# An antibody Fv against adenylate kinase

The starting design was an antibody Fv that sat across helices, a short strand and the C-terminal tail of adenylate kinase. All statements about binding here, structures and outcomes alike, come from computational prediction rather than measurement.

Target sequence: MRLILLGPPGAGKGTQAGLLTKKHGIPQLSTGDMLRAAVAQQSEIGKRAKAVMDAGQLVSDEIVNQIVSERIDAPDCANGFILDGYPRTVPQAQALSQMLSGKGLKLDAVIELKVDENALVKRMESRVAETIAKGAQVRSDDNPEAFRKRLVEYREKTAPLSSYYAGTGELRIINGMAPVEEVTAEIERILVPA

Starting design, numbered sequentially along each chain: VH: QVQLVQSGAEVKKPGASVKVSCKASGYTITNSYYHWVRQAPGQGLEWIGKIFPLNNATHFNQKFEDRATLTVDRSTSTVYMELSSLRSEDTAVYYCAKSDYRALGYWGQGTTVTVSS VL: DIQMTQSPSSLSASVGDRVTITCRTSGNIGYDLAWYQQKPGKAPKLLIYNANYLADAVPSRFSGSGSGTDYTLTISSLQPEDFATYYCQHSRRFPYTFGGGTKVEIK

The heavy chain lay against target Q94 and Q98 and gripped the backbone at A166 to G169, where a helix ends. The light chain reached target R172, the helix carrying E186 and R189, and the tail.

## The heavy chain at the target helices

The first variant combined heavy-chain S32D, L54F and R102Q. S32 had hydrogen-bonded to the target's G167 backbone, L54 had packed against Q94 and Q98, and R102 had bonded to the G169 backbone near R172. The mutations were predicted to make the binder far less sticky. No reliable pose emerged, and the blame could not be apportioned.

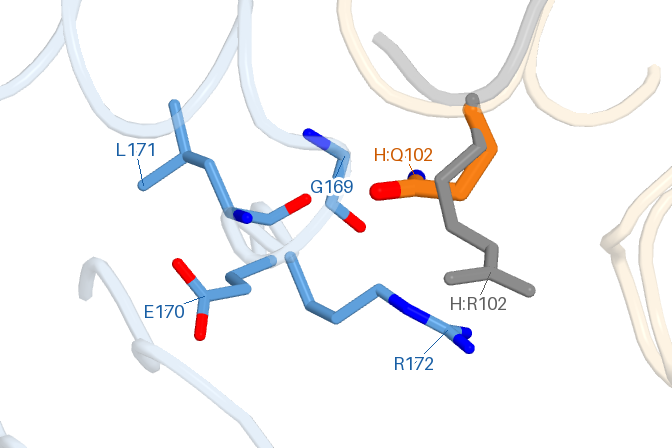
Heavy-chain R102Q overlaid on the earlier pose near G169 and R172, with the old side chain gray, the new one orange and target residues blue. In every panel, a dashed line is a polar contact in that particular model; the text follows the consensus of the predictions, so the two can differ.

Heavy-chain S32T altered only the serine nestled against target G167. The predicted grip loosened greatly, leaving the pose uncertain. Threonine keeps a hydroxyl, so its extra methyl group may not have fitted so close to the backbone.

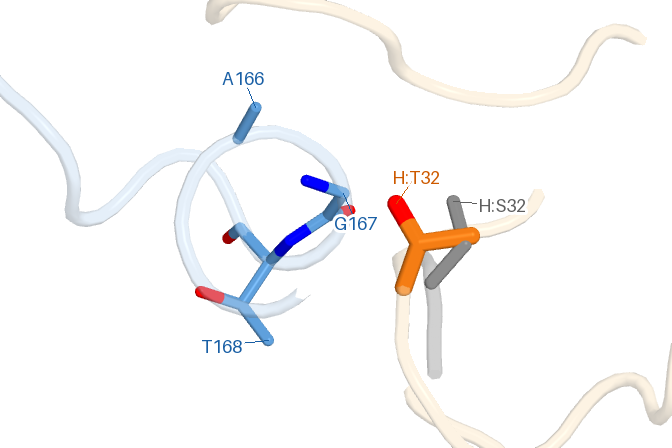
Heavy-chain S32T overlaid on the earlier pose beside target A166, G167 and T168.

Heavy-chain N31S replaced an asparagine that hydrogen-bonded to target Q94 and rested on Y164. Here, modelled binding got much worse, with no dependable placement. Serine was probably too short to serve both partners.

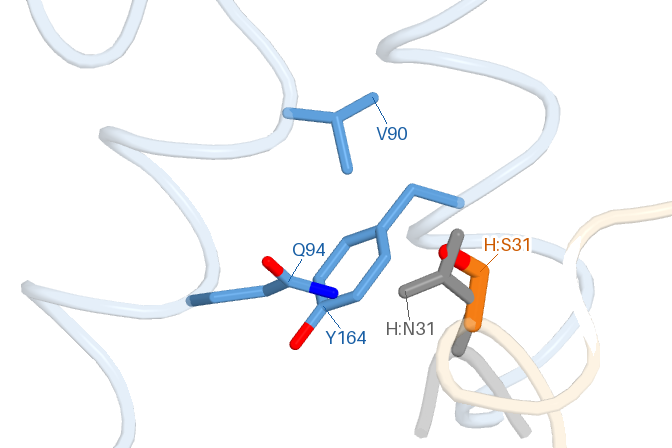
Heavy-chain N31S with target V90, Q94 and Y164.

Next came heavy-chain F52V and L54A with light-chain Y53I. F52 had packed on target T168 and L54 on Q94 and Q98, while Y53 grazed I173. Given these mutations, expected binding was sharply diminished. The pose was unresolved; smaller heavy-chain side chains may have left gaps, though no mutation was tested alone.

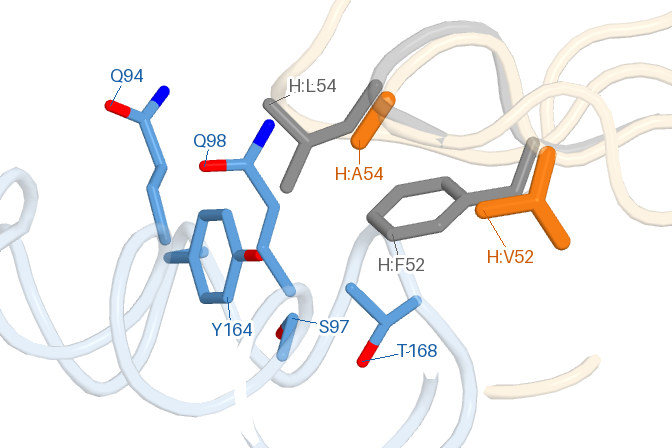
Heavy-chain L54A and F52V overlaid on the earlier pose near target Q94, Q98 and T168.

## The light chain near the target's C-terminus

Light-chain Y53K changed only the tyrosine that grazed target I173. Compared with the starting design, it was predicted to enhance affinity, and it was carried forward. Lysine also barely reached I173, but light-chain Y31 gained packing and a hydrogen bond with target R189. The benefit may have been indirect, or aided by positive charge near acidic E186.

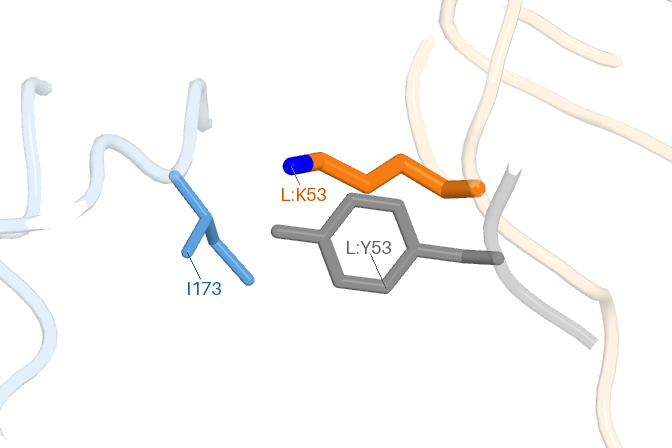
Light-chain Y53K beside target I173.

Light-chain R92H replaced an arginine that now packed on target V192 and bonded to its backbone. Versus the best design so far, this variant was probably the stronger binder, and it was kept. Histidine packed on V192 and A194 and bonded to the P193 backbone, although light-chain Y31 lost its bond to R189. A compact ring seemingly suited the nonpolar tail.

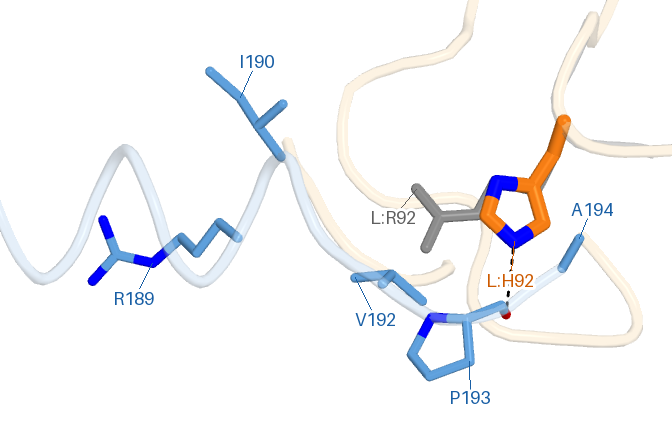
Light-chain R92H with target R189, V192, P193 and A194.

## The helix end at A166 to T168 and its surroundings

Heavy-chain F52M swapped out the ring lying on target T168. It left the binder much less sticky in the prediction, without a trustworthy pose. Flexible methionine presumably could not replace a flat, rigid surface.

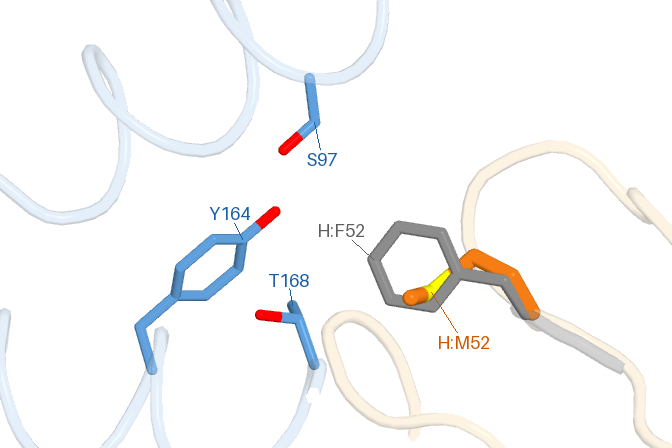
Heavy-chain F52M overlaid on the earlier pose near target S97, Y164 and T168.

Heavy-chain D100W replaced an aspartate that only brushed target A166. The modelled grip tightened, and the mutation was retained. Tryptophan packed on A166, while heavy-chain S99 and R102 lost hydrogen bonds to the G167 and G169 backbones. Covering alanine with a nonpolar ring, or shedding the charge, apparently outweighed those losses.

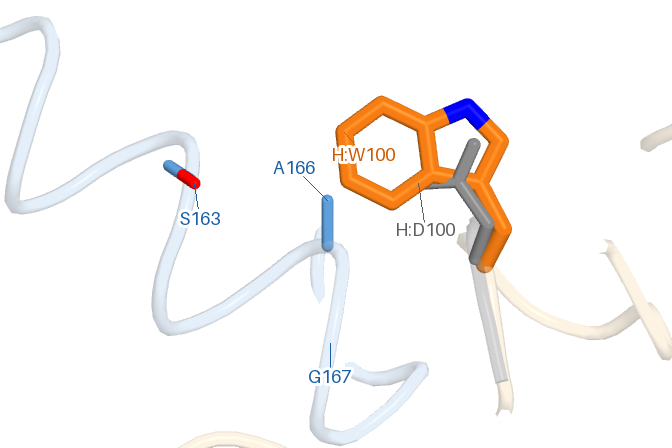
Heavy-chain D100W with target S163, A166 and G167.

Another variant joined heavy-chain S32P and Y101T with light-chain G30D. S32 had held target G167, Y101 had paired backbones with A166 and packed on A166, L171 and I173, and G30 had skimmed R189 and V192. Predicted binding got far worse. The Fv adopted a different pose, with P32 and T101 making no steady contact and D30 bonding to target S101 and K106. Those bonds probably reflected displacement rather than a useful anchor.

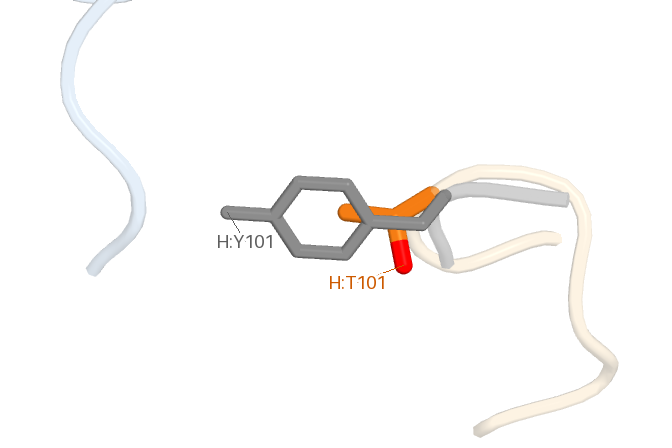
Heavy-chain Y101T, with the old binder overlaid on the new pose and no target residue close enough to draw.

## Contacts spread across both chains

Heavy-chain Y33A and W100Y were tried with light-chain H92W. Y33 had paired backbones with target G167 and packed on T168, W100 had covered A166, and H92 had held the tail. With these mutations, the model expected greatly diminished binding and gave no firm pose. Lost packing on T168 or crowding at the tail could have been responsible.

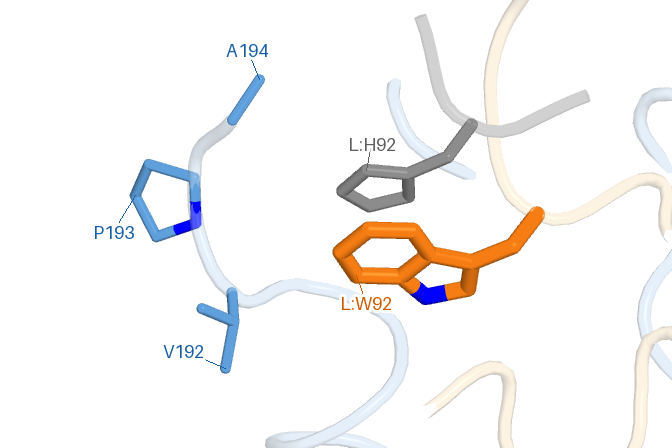
Light-chain H92W with target V192, P193 and A194.

Light-chain L33V shortened a residue with no steady target contact. It was predicted to roughly preserve affinity and was not adopted. Valine also stayed clear of the target, which likely explained the indifference.

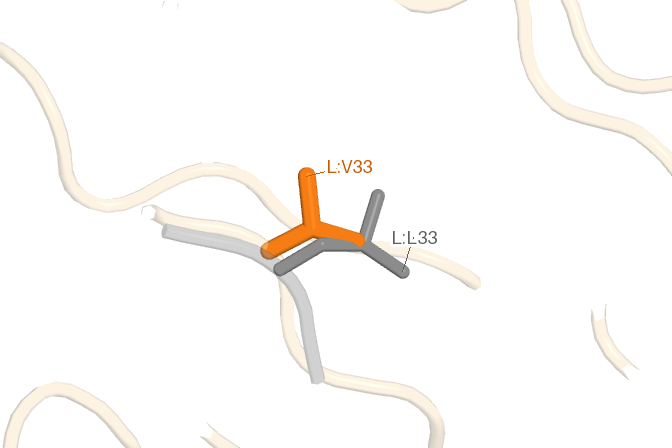
Light-chain L33V, with no target residue close enough to draw.

Heavy-chain L54I came with light-chain Y31H and D32T. L54 had rested on target Q94 and Q98, Y31 had bonded to E186 and packed on E186 and R189, and D32 had formed a salt bridge with R172. Against the best design so far, this was probably a much weaker binder. Its placement was uncertain, and losing the salt bridge was a plausible but unisolated cause.

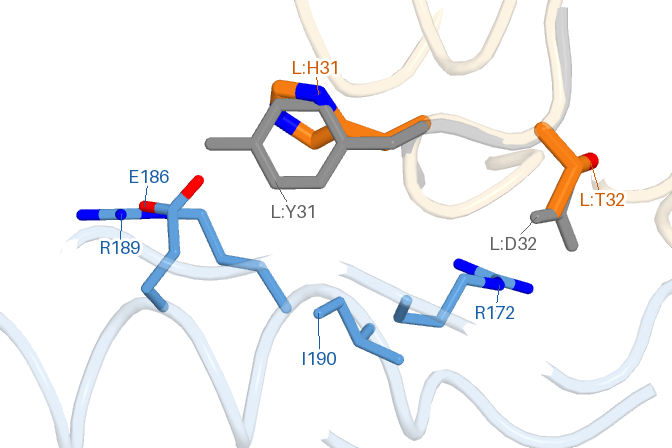
Light-chain Y31H and D32T overlaid on the earlier pose near target R172, E186 and R189.

Heavy-chain S99T and Y101M were combined with light-chain Y31V. S99 had lightly touched target A166 and G167, Y101 had spanned A166, L171 and I173, and Y31 had engaged E186 and R189. The set made the binder stickier in the model and was carried forward. T99 packed on G167, M101 kept the tyrosine's packing and backbone bond, and V31 left E186 to pack on R189 and I190. Heavy-chain W100 and R102 stopped packing on A166 and R172, respectively. A closer nonpolar fit may have helped, but no single mutation could be credited.

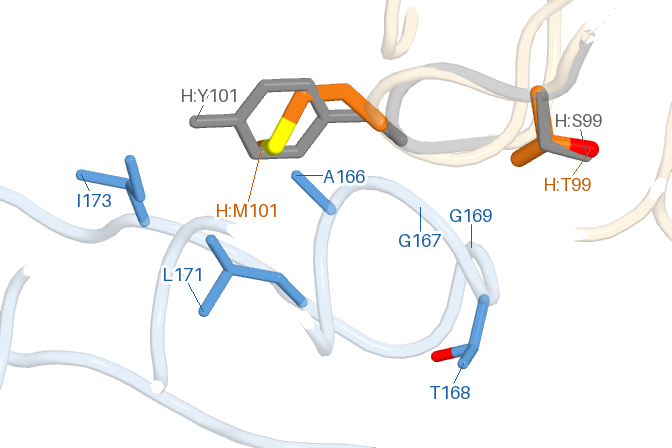
Heavy-chain Y101M and S99T with target A166, G167, L171 and I173.

Heavy-chain Y27H and N55W accompanied light-chain R93E. Y27 had bonded to the target's S163 backbone, N55 had grazed S101, and R93 had packed on A194. The computed grip loosened drastically, and no pose was convincing. Histidine's shorter reach, tryptophan's bulk or the charge reversal could each have contributed.

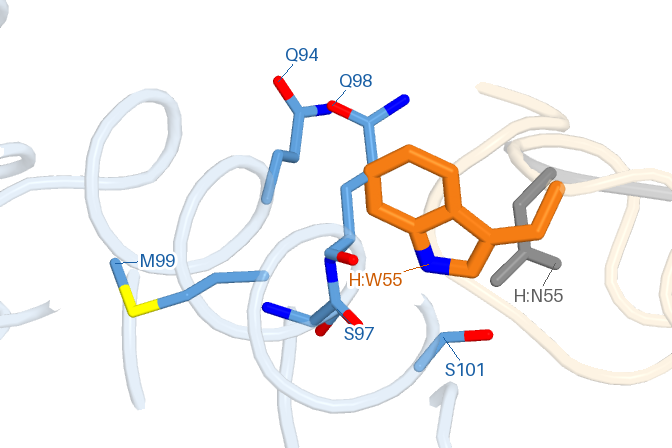
Heavy-chain N55W overlaid on the earlier pose near target S97, Q98 and S101.

## The heavy chain against G167

Heavy-chain T99Y enlarged the threonine packed on target G167. In this case, predicted binding got much worse, with no settled pose. A site that accepted serine and threonine probably lacked room for a ring.

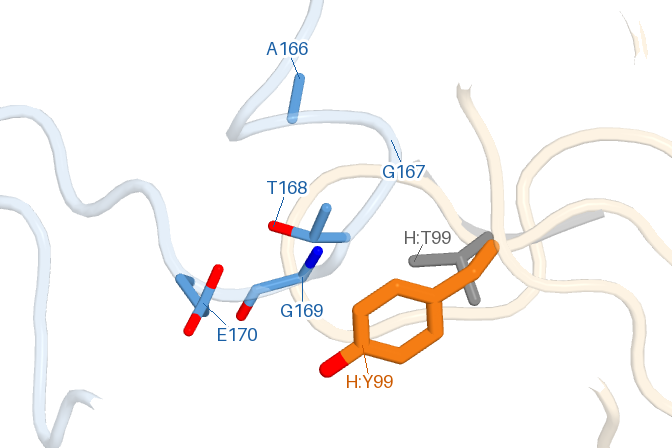
Heavy-chain T99Y overlaid on the earlier pose near target A166, G167 and T168.

Heavy-chain S32E replaced the serine bonded to the target's G167 backbone. With glutamate there, expected binding was severely diminished. E32 formed a salt bridge with target R172, but in a different pose. As with threonine, the original site apparently could not accommodate the larger side chain.

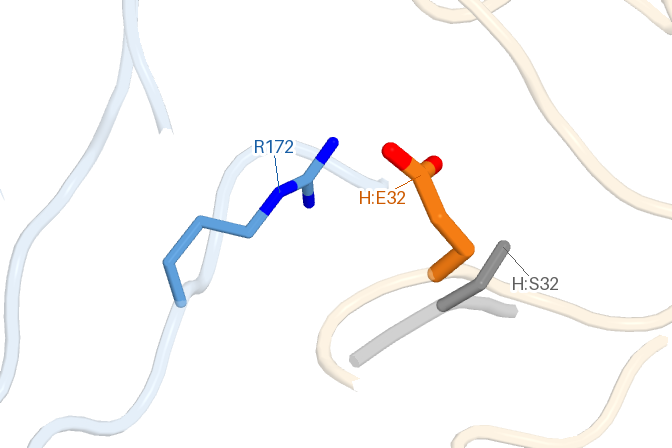
Heavy-chain S32E with target R172, the old binder overlaid on the new pose.

## What the target wants

The best design overall carried heavy-chain S99T, D100W and Y101M and light-chain Y31V, Y53K and R92H. It was predicted to bind far better than the start, through a confidently modelled interface in which light-chain K53 now formed a salt bridge with target E186.

Final design: VH: QVQLVQSGAEVKKPGASVKVSCKASGYTITNSYYHWVRQAPGQGLEWIGKIFPLNNATHFNQKFEDRATLTVDRSTSTVYMELSSLRSEDTAVYYCAKTWMRALGYWGQGTTVTVSS VL: DIQMTQSPSSLSASVGDRVTITCRTSGNIGVDLAWYQQKPGKAPKLLIYNANKLADAVPSRFSGSGSGTDYTLTISSLQPEDFATYYCQHSHRFPYTFGGGTKVEIK

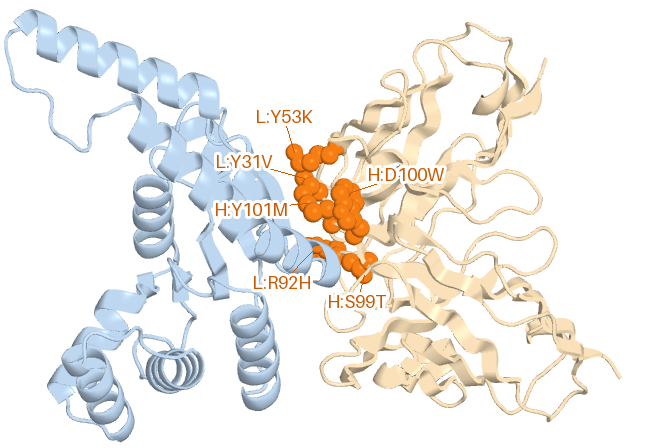
The final complex, with the target pale blue, the binder pale orange and side chains that differ from the start as orange spheres.

The predictions favored a snug heavy-chain fit around target A166 to T168: serine at 32, a small residue at 99, an aromatic ring at 52, and backbone hydrogen bonds from 33 and 101. They also favored heavy-chain asparagine at 31 for target Q94 and Y164, tryptophan over aspartate at 100, and a long, largely nonpolar side chain at 101 over L171 and I173.

On the light chain, they favored histidine at 92 against the tail and lysine at 53 near E186. Valine at 31 and aspartate at 32, opposite target R172, belonged to the favored design but were never tested alone.

The predictions argued against added bulk beside target G167, shortening heavy-chain N31 or removing the ring of heavy-chain F52. New polar contacts did not compensate when they came with a displaced pose.